Designing a minibinder for a Streptosporangiales anti-anti-sigma factor

The surface this binder covers is a largely hydrophobic helix and its neighbouring loops, dotted with a few charged side chains. It belongs to an anti-anti-sigma factor from Streptosporangiales, and the binder is a 77-residue miniprotein with four helices. All structures and binding outcomes here come from computation, and none has been measured.

Target sequence: MTLLSIAIHPFHGFCLVRLAGDLAGDTREPWARTVDGDLLGSGRSRIVVDAARLGFCDLSGLRALMASQRRAEGMGGALRLIGVQGALARLIVVAQVVDQFPPYSGLAHASSWPRPP

Starting binder: MKDKLTKKQKKVFEAYKKFIKSPDSPFTKEEAEKLLEKLKDPEAQKKVIEFLEVNGNLDPDFFELDEKHKKLFKALK

In silico complex, binder last:
Amino acid sequence: MTLLSIAIHPFHGFCLVRLAGDLAGDTREPWARTVDGDLLGSGRSRIVVDAARLGFCDLSGLRALMASQRRAEGMGGALRLIGVQGALARLIVVAQVVDQFPPYSGLAHASSWPRPP
Amino acid sequence: MKDKLTKKQKKVFEAYKKFIKSPDSPFTKEEAEKLLEKLKDPEAQKKVIEFLEVNGNLDPDFFELDEKHKKLFKALK
Repeated sequence: MTLLSIAIHPFHGFCLVRLAGDLAGDTREPWARTVDGDLLGSGRSRIVVDAARLGFCDLSGLRALMASQRRAEGMGGALRLIGVQGALARLIVVAQVVDQFPPYSGLAHASSWPRPP
Repeated sequence: MKDKLTKKQKKVFEAYKKFIKSPDSPFTKEEAEKLLEKLKDPEAQKKVIEFLEVNGNLDPDFFELDEKHKKLFKALK
């Protein structure tokens, strides 16, 4: 059984999404319901995802992150990652999508909208 | 301005290039050759190294795989 814990912390101007557990196959639907549904569906398109406690991520999970990122950008916002490590970090490098997920050193860095690289 | 790589940065980048060429990577020989050529560009190097510094802590063992991670990378293919 794969488990994903998603905690939402709204701030002025962005939402912090903290993940714990696995972002993979069967946990993709809870991700979409929370992020695509609750956040993006309510107009909150500036999202910082904290993956520091994410234990595993597969290609399905990476695709879910990229899909939500594209939607956030289409709404004028962004989806940025902090705390990237482990399987997710390796996937980003090996799948050659570093340009889509540039490194952010922490919350202050990732929440500095609008700041191009 | 930041053209010089530190010892740690060089070490992790060499580990990445070694991984790209290894049979454990998801790359065909042709894909590996193309990627290694792209990485000769100093700007491409800096992007990867910066990522590995922030998200990988410049760990030279970042690309050492146990069996579950080998399966993960094989699935990318």

At the start, F51 on binder helix 3 sits among target A89, I92, V93, V98 and P103, while binder K47 forms a salt bridge with target D99. Binder Y16, F19, P26, F27 and F63 gather around target V93 and V94. Binder F62 and F73 meet target R90, and helix 4 also reaches target F56, D58, L59 and L91.

Each candidate makes several replacements in the incumbent, the best design so far, and is compared with it. Replacements always refer to the binder.

1. Q: What comes of V54E/L72Q, in helices 3 and 4? A: The candidate is expected to be a far weaker binder, and the starting design stays. Binder V54 rested on target P103, and binder L72 on target F56, D58 and L91. No reliable pose emerges, plausibly because polar side chains cover these mostly nonpolar spots poorly.

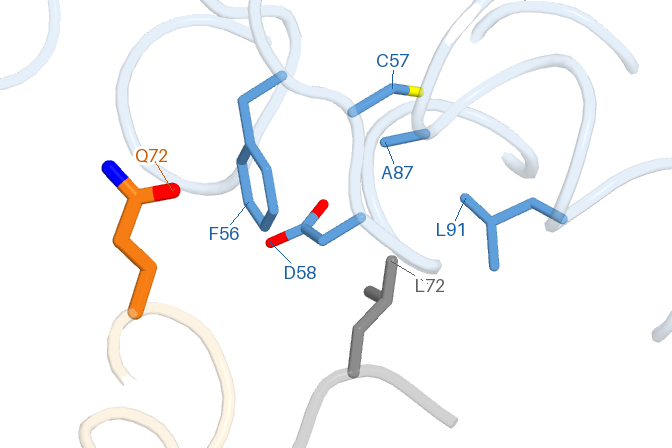
L72Q overlaid on the earlier pose near target F56, D58 and L91, with the old side chain gray, the new one orange and target residues blue. Dashes in these pictures mark polar contacts in a single prediction; a bond that most other predictions lack is treated as absent in the text.

2. Q: How does L35D/F51I, in helices 2 and 3, fare? A: It is predicted to diminish binding sharply and is dropped. Binder L35 lay against target Q96, and binder F51 filled the patch around target I92. The new complex is uncertain, but branched isoleucine may lack the ring's reach, and aspartate puts charge where leucine was packed.

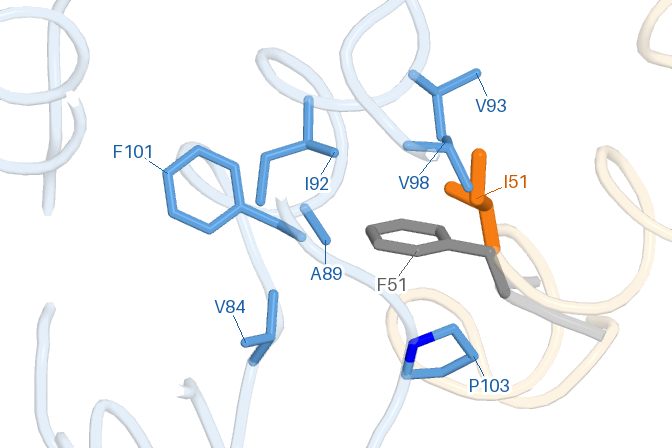
F51I superimposed on the earlier pose, with target A89, I92, V93 and V98.

3. Q: What does K47A/F51M do in helix 3? A: The pair is predicted to be very harmful and is not kept. Alanine cannot form the salt bridge to target D99, and methionine offers the hydrophobic patch a flexible chain in place of a flat ring. Either loss could explain why the binder has no dependable placement.

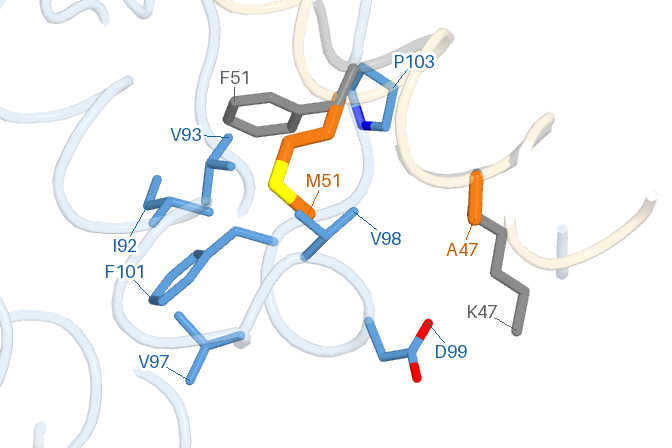
K47A/F51M laid over the earlier pose, with target I92, V98 and D99.

4. Q: Where does V48I/F51Y/F73Y, in helices 3 and 4, rank? A: It is superior by the score and becomes the incumbent. Binder I48 reaches target V93, where valine made no lasting contact. Binder Y51 keeps the ring's packing and adds a hydrogen bond to the backbone of target A89. Binder Y73 still lies on target R90 and V94 and now hydrogen-bonds to that arginine, which binder L65 also touches. Adding polar bonds while preserving aromatic packing probably helps, though no single replacement can claim the gain.

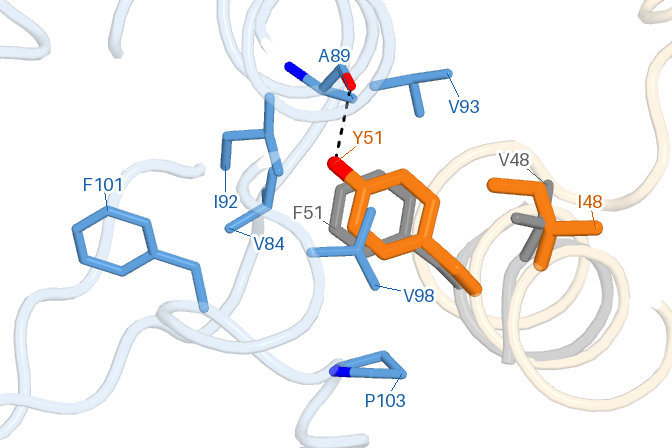
V48I/F51Y beside target A89, I92, V93 and V98.

5. Q: What follows from I48V/N55E/F62W, in helix 3 and the next loop? A: A much weaker binder is expected, so the incumbent stands. Binder I48 touched target V93, binder N55 target V84, and binder F62 target A89 and R90. The added charge or larger ring may fit badly, but there is no trustworthy pose to confirm this.

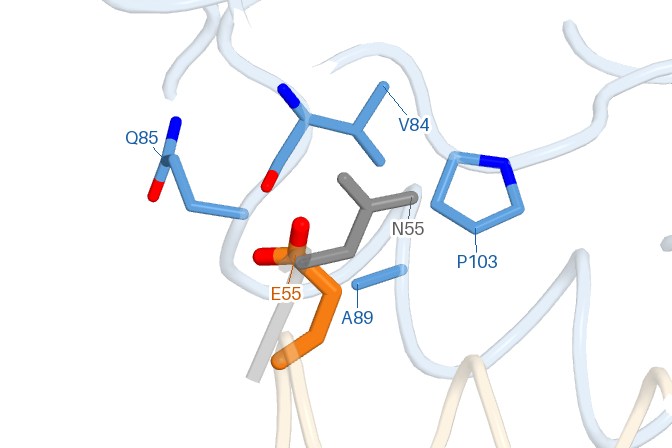
N55E near target V84, Q85, A89 and P103.

6. Q: How does A15F/Y51F/Y73F, in helices 1, 3 and 4, compare? A: It is inferior by the score and is set aside. Binder position 15 makes no steady contact either way. Binder F51 keeps most of its packing but loses target P103 and the bond to target A89, while binder F73 leaves target R90 and V94 and only grazes D58. Binder P26 and L65 also lose contact. New hydrogen bonds from binder Y16 to target V94 and Q96 apparently do not compensate.

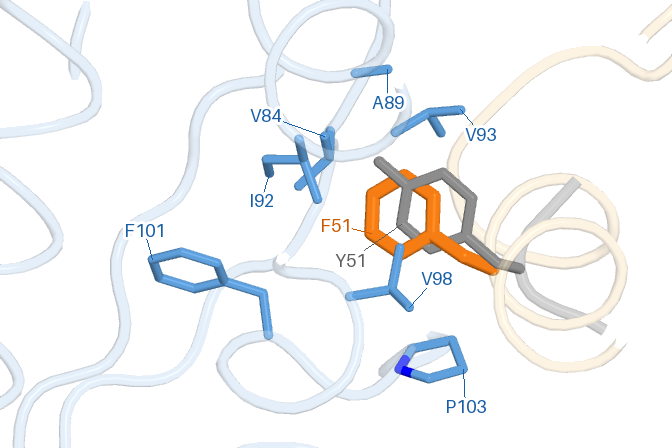
Y51F among target A89, I92, V93 and P103.

7. Q: What is the effect of F63V/K68Y/Y73W, in helix 4 and the preceding loop? A: Binding is predicted to diminish greatly, and the candidate is discarded. Binder F63 covered target V93, binder K68 target F56, and binder Y73 target R90 and V94. The new arrangement is unresolved; valine may be too small and tryptophan too bulky for their sites.

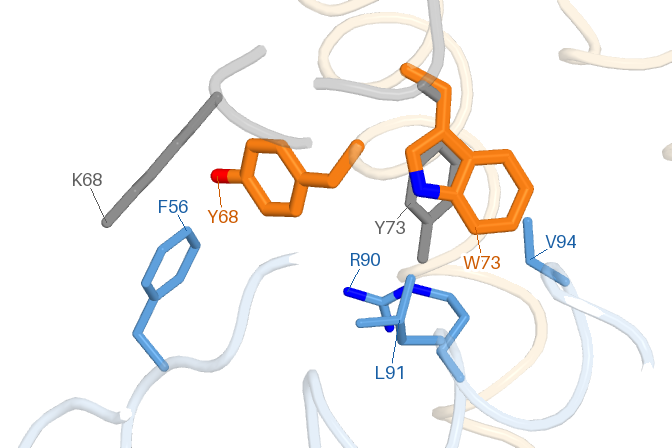
K68Y/Y73W overlaid on the earlier pose, with target F56, R90 and V94.

8. Q: What about Y51G/F62Y/Y73Q, spanning helix 3 to helix 4? A: The set is predicted to be severely harmful and is rejected. Glycine removes the ring and hydroxyl that engaged target A89 and may loosen the helix. Glutamine removes the ring on target V94, and binder position 62 gains a hydroxyl. Lost aromatic packing is a likely reason that no convincing complex forms.

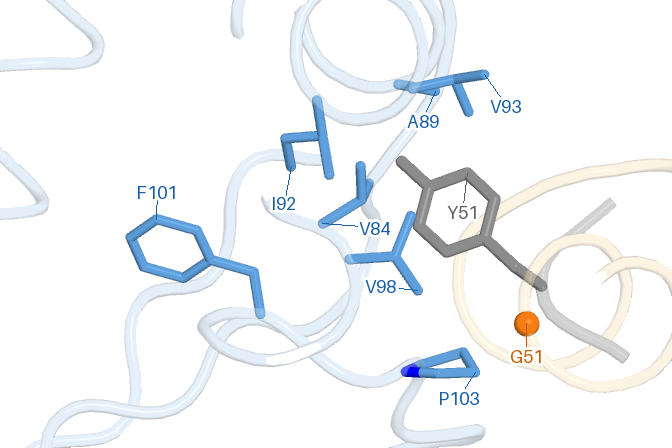
Y51G superimposed on the earlier pose, with target A89, I92 and V98.

9. Q: How does E50W/F62K/F63Y, in helix 3 and the next loop, turn out? A: By the score it is far inferior, and nothing carries forward. Binder E50 only brushed target P103, whereas the two loop rings covered target A89, R90 and V93. Lysine near the target's arginine could be repelled, although the pose is too uncertain to tell.

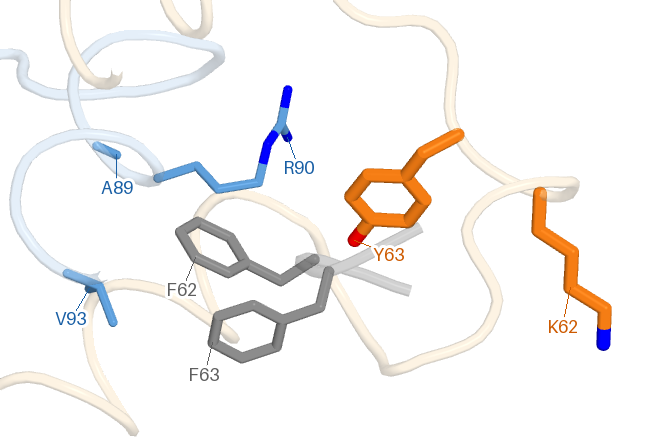
F62K/F63Y laid over the earlier pose, with target A89, R90 and V93.

10. Q: What results from F27L/L35F/K47G, in the loop after helix 1 and in helices 2 and 3? A: This candidate is expected to be a much weaker binder and is dropped. Binder F27 skimmed target V94 and Q96, binder L35 leaned on target Q96, and binder K47 paired with target D99. No clear pose is found, perhaps because glycine both removes the salt bridge and destabilizes its helix.

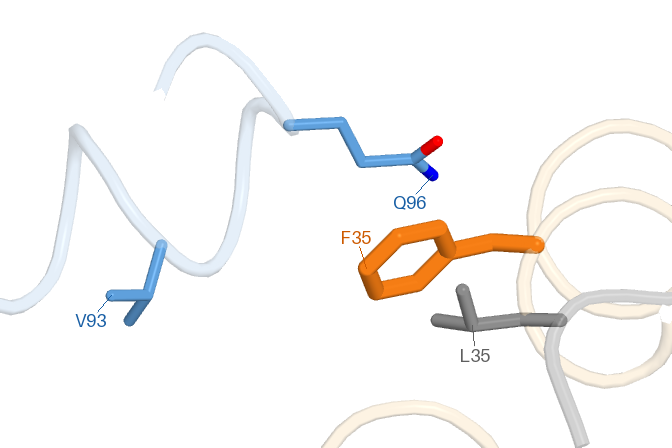
L35F near target V93 and Q96.

11. Q: What does N55L/F62L, in helix 3 and the next loop, bring? A: It is predicted to diminish binding steeply, leaving the incumbent in place. Binder N55 sat against target V84, and binder F62 lay on target A89 and R90, with a backbone hydrogen bond to the latter. The leucines cannot be placed reliably, which suggests that hydrophobicity alone is insufficient at one or both sites.

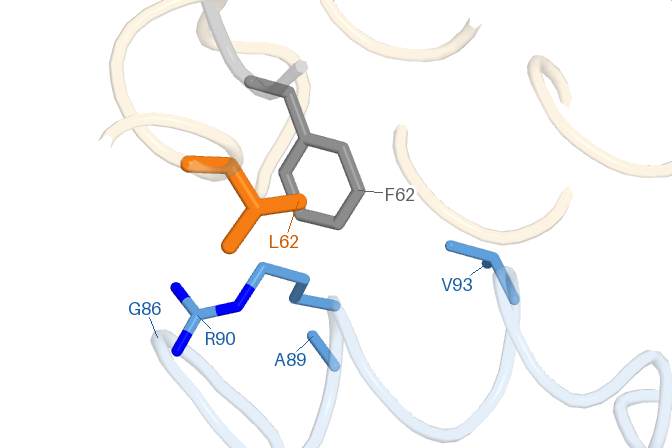
F62L beside target G86, A89, R90 and V93.

12. Q: How does Y16V/L35K, in helices 1 and 2, perform? A: The replacements are predicted to be highly harmful, and neither is retained. Binder Y16 covered target V93, and binder L35 met target Q96. The binding mode becomes uncertain. Shrinking one side chain and charging the other may disturb the interface or the binder's own fold.

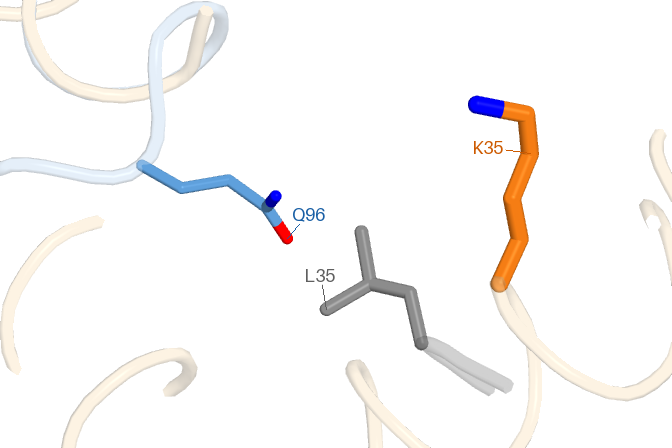
L35K overlaid on the earlier pose, with target Q96.

13. Q: What happens with D61E/H69E, in helix 4 and the preceding loop? A: The pair is predicted to boost binding greatly, giving a new incumbent. Binder H69 touched only target A87, whereas E69 lies against target F56, A87 and R90 and forms a salt bridge with the arginine. Binder L65 and Y73 give up their contacts with that arginine, and binder position 61 has no steady contact before or after. The new charge pair is the likeliest cause, though it is not tested alone.

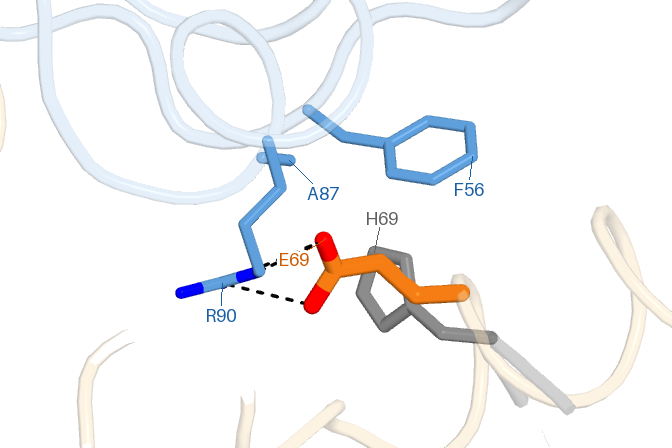
H69E with target F56, A87 and R90.

14. Q: Where does Y51M/F62E, in helix 3 and the next loop, land? A: It is far inferior by the score and is not adopted. Methionine cannot reproduce the hydroxyl's bond to target A89, and glutamate removes the ring from target A89 and R90. No credible pose remains, so another acid near the arginine seems unable to make up for the lost rings.

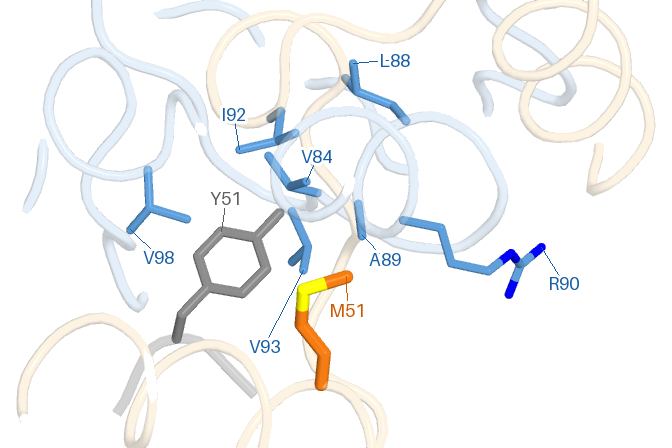
Y51M superimposed on the earlier pose, with target A89, R90, I92 and V93.

15. Q: And Y51M/Y73F, in helices 3 and 4? A: A far weaker binder is expected, and the incumbent holds. Binder Y51 occupied the patch around target I92, while binder Y73 touched target V94. The new contacts cannot be assigned. Since earlier designs dock with phenylalanine at 73, suspicion falls more on the methionine.

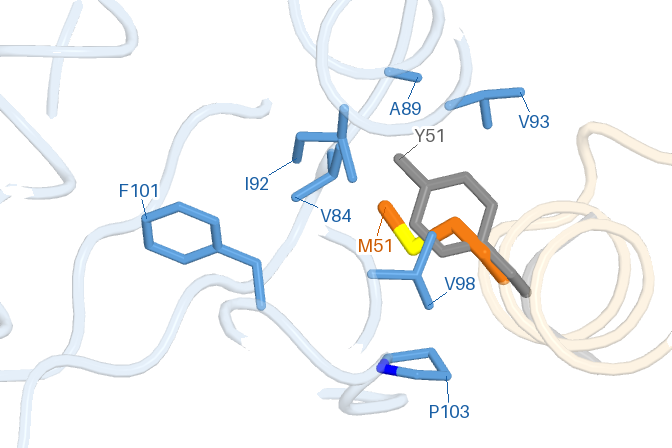
Y51M among target A89, I92, V98 and P103.

16. Q: What is the outcome of Y51V/N55W/Y73I, in helices 3 and 4? A: It is predicted to be very harmful and is passed over. Binder V51 reaches only target V98 and P103. Binder W55 keeps target V84 and spreads into the vacated patch, including target A89, I92 and V93, while binder I73 stays on target V94. Despite some added packing elsewhere, the hydrogen bond to target A89 is gone, as is a salt bridge from binder K68 to target D22. Refilling the patch from another position appears insufficient.

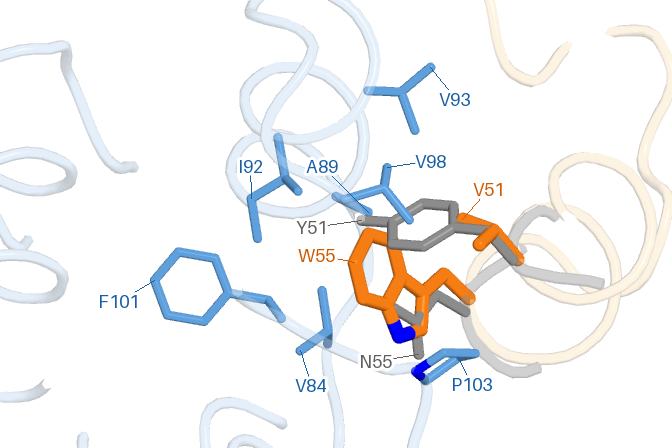
Y51V/N55W with target V84, A89, I92, F101 and P103.

17. Q: How does E64D/K68L/Y73F, in helix 4 and the preceding loop, do? A: Predicted binding diminishes markedly, so the incumbent is unchanged. Binder position 64 loses its faint touch on target R90, and binder F73 keeps target V94. Binder L68 forfeits the salt bridge to target D22 and scarcely reaches target F56. Binder Y51 also loses its bond to target A89, and these polar losses may together explain the drop.

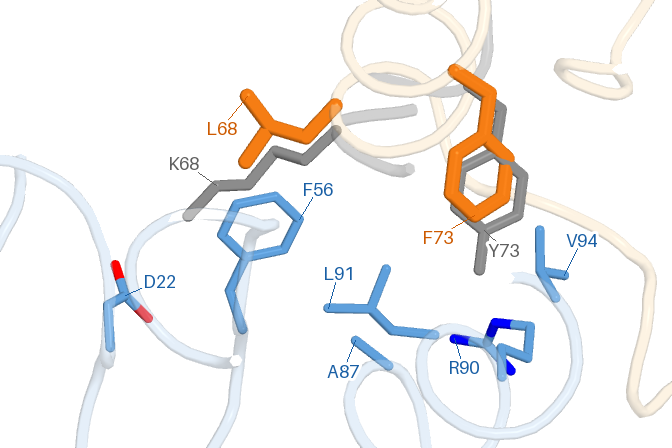
K68L/Y73F near target D22, F56, R90 and V94.

18. Q: What comes of Y16F/L76Y, in helices 1 and 4? A: The candidate is far inferior by the score and is not kept. Binder F16 holds target V93 and adds V94, but binder Y76 leaves target L59 and merely grazes G25 and D58. Binder F63 gains packing on target R90 as binder E69 loses it, and binder Y51 loses its bond to target A89. The larger residue at 76 may shift the whole binder.

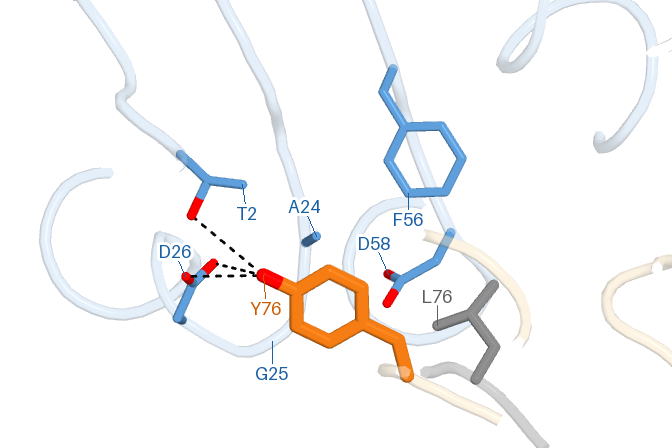
L76Y, with the old binder laid onto the new pose, near target G25, F56 and D58.

The best design is candidate 13, which carries V48I/F51Y/D61E/H69E/F73Y. Its interface is confidently modelled, and it is expected to be a far stronger binder than the starting design.

Final binder: MKDKLTKKQKKVFEAYKKFIKSPDSPFTKEEAEKLLEKLKDPEAQKKIIEYLEVNGNLDPEFFELDEKEKKLYKALK

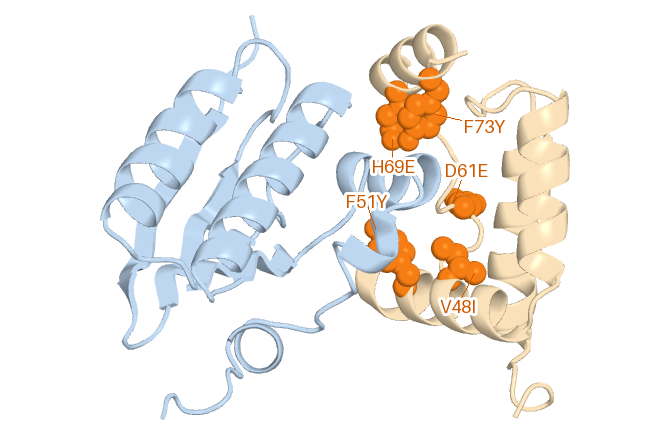
The whole final complex, with the target pale blue, the binder pale orange and side chains that differ from the start as orange spheres.

For this target, the predictions favor a hydrophobic centre bordered by matched charges, although preferences at single positions are inferred from grouped replacements. Binder position 51 suits an aromatic ring, preferably tyrosine, which covers target A89, I92, V93, V98 and P103 and bonds to the backbone. Phenylalanines at binder 62 and 63 cover target A89, R90 and V93. Isoleucine at binder 48 and tyrosines at 16 and 73 help enclose target V93 and V94, while binder V54, N55 and leucines at 35, 72 and 76 fit the margins.

Around that centre, the predictions favor binder E69 opposite target R90, binder K47 opposite target D99 and binder K68 opposite target D22. They argue against removing those charges, trading the central rings for nonaromatic side chains, putting charge on hydrophobic contact sites, and adding bulk where a leucine already fits.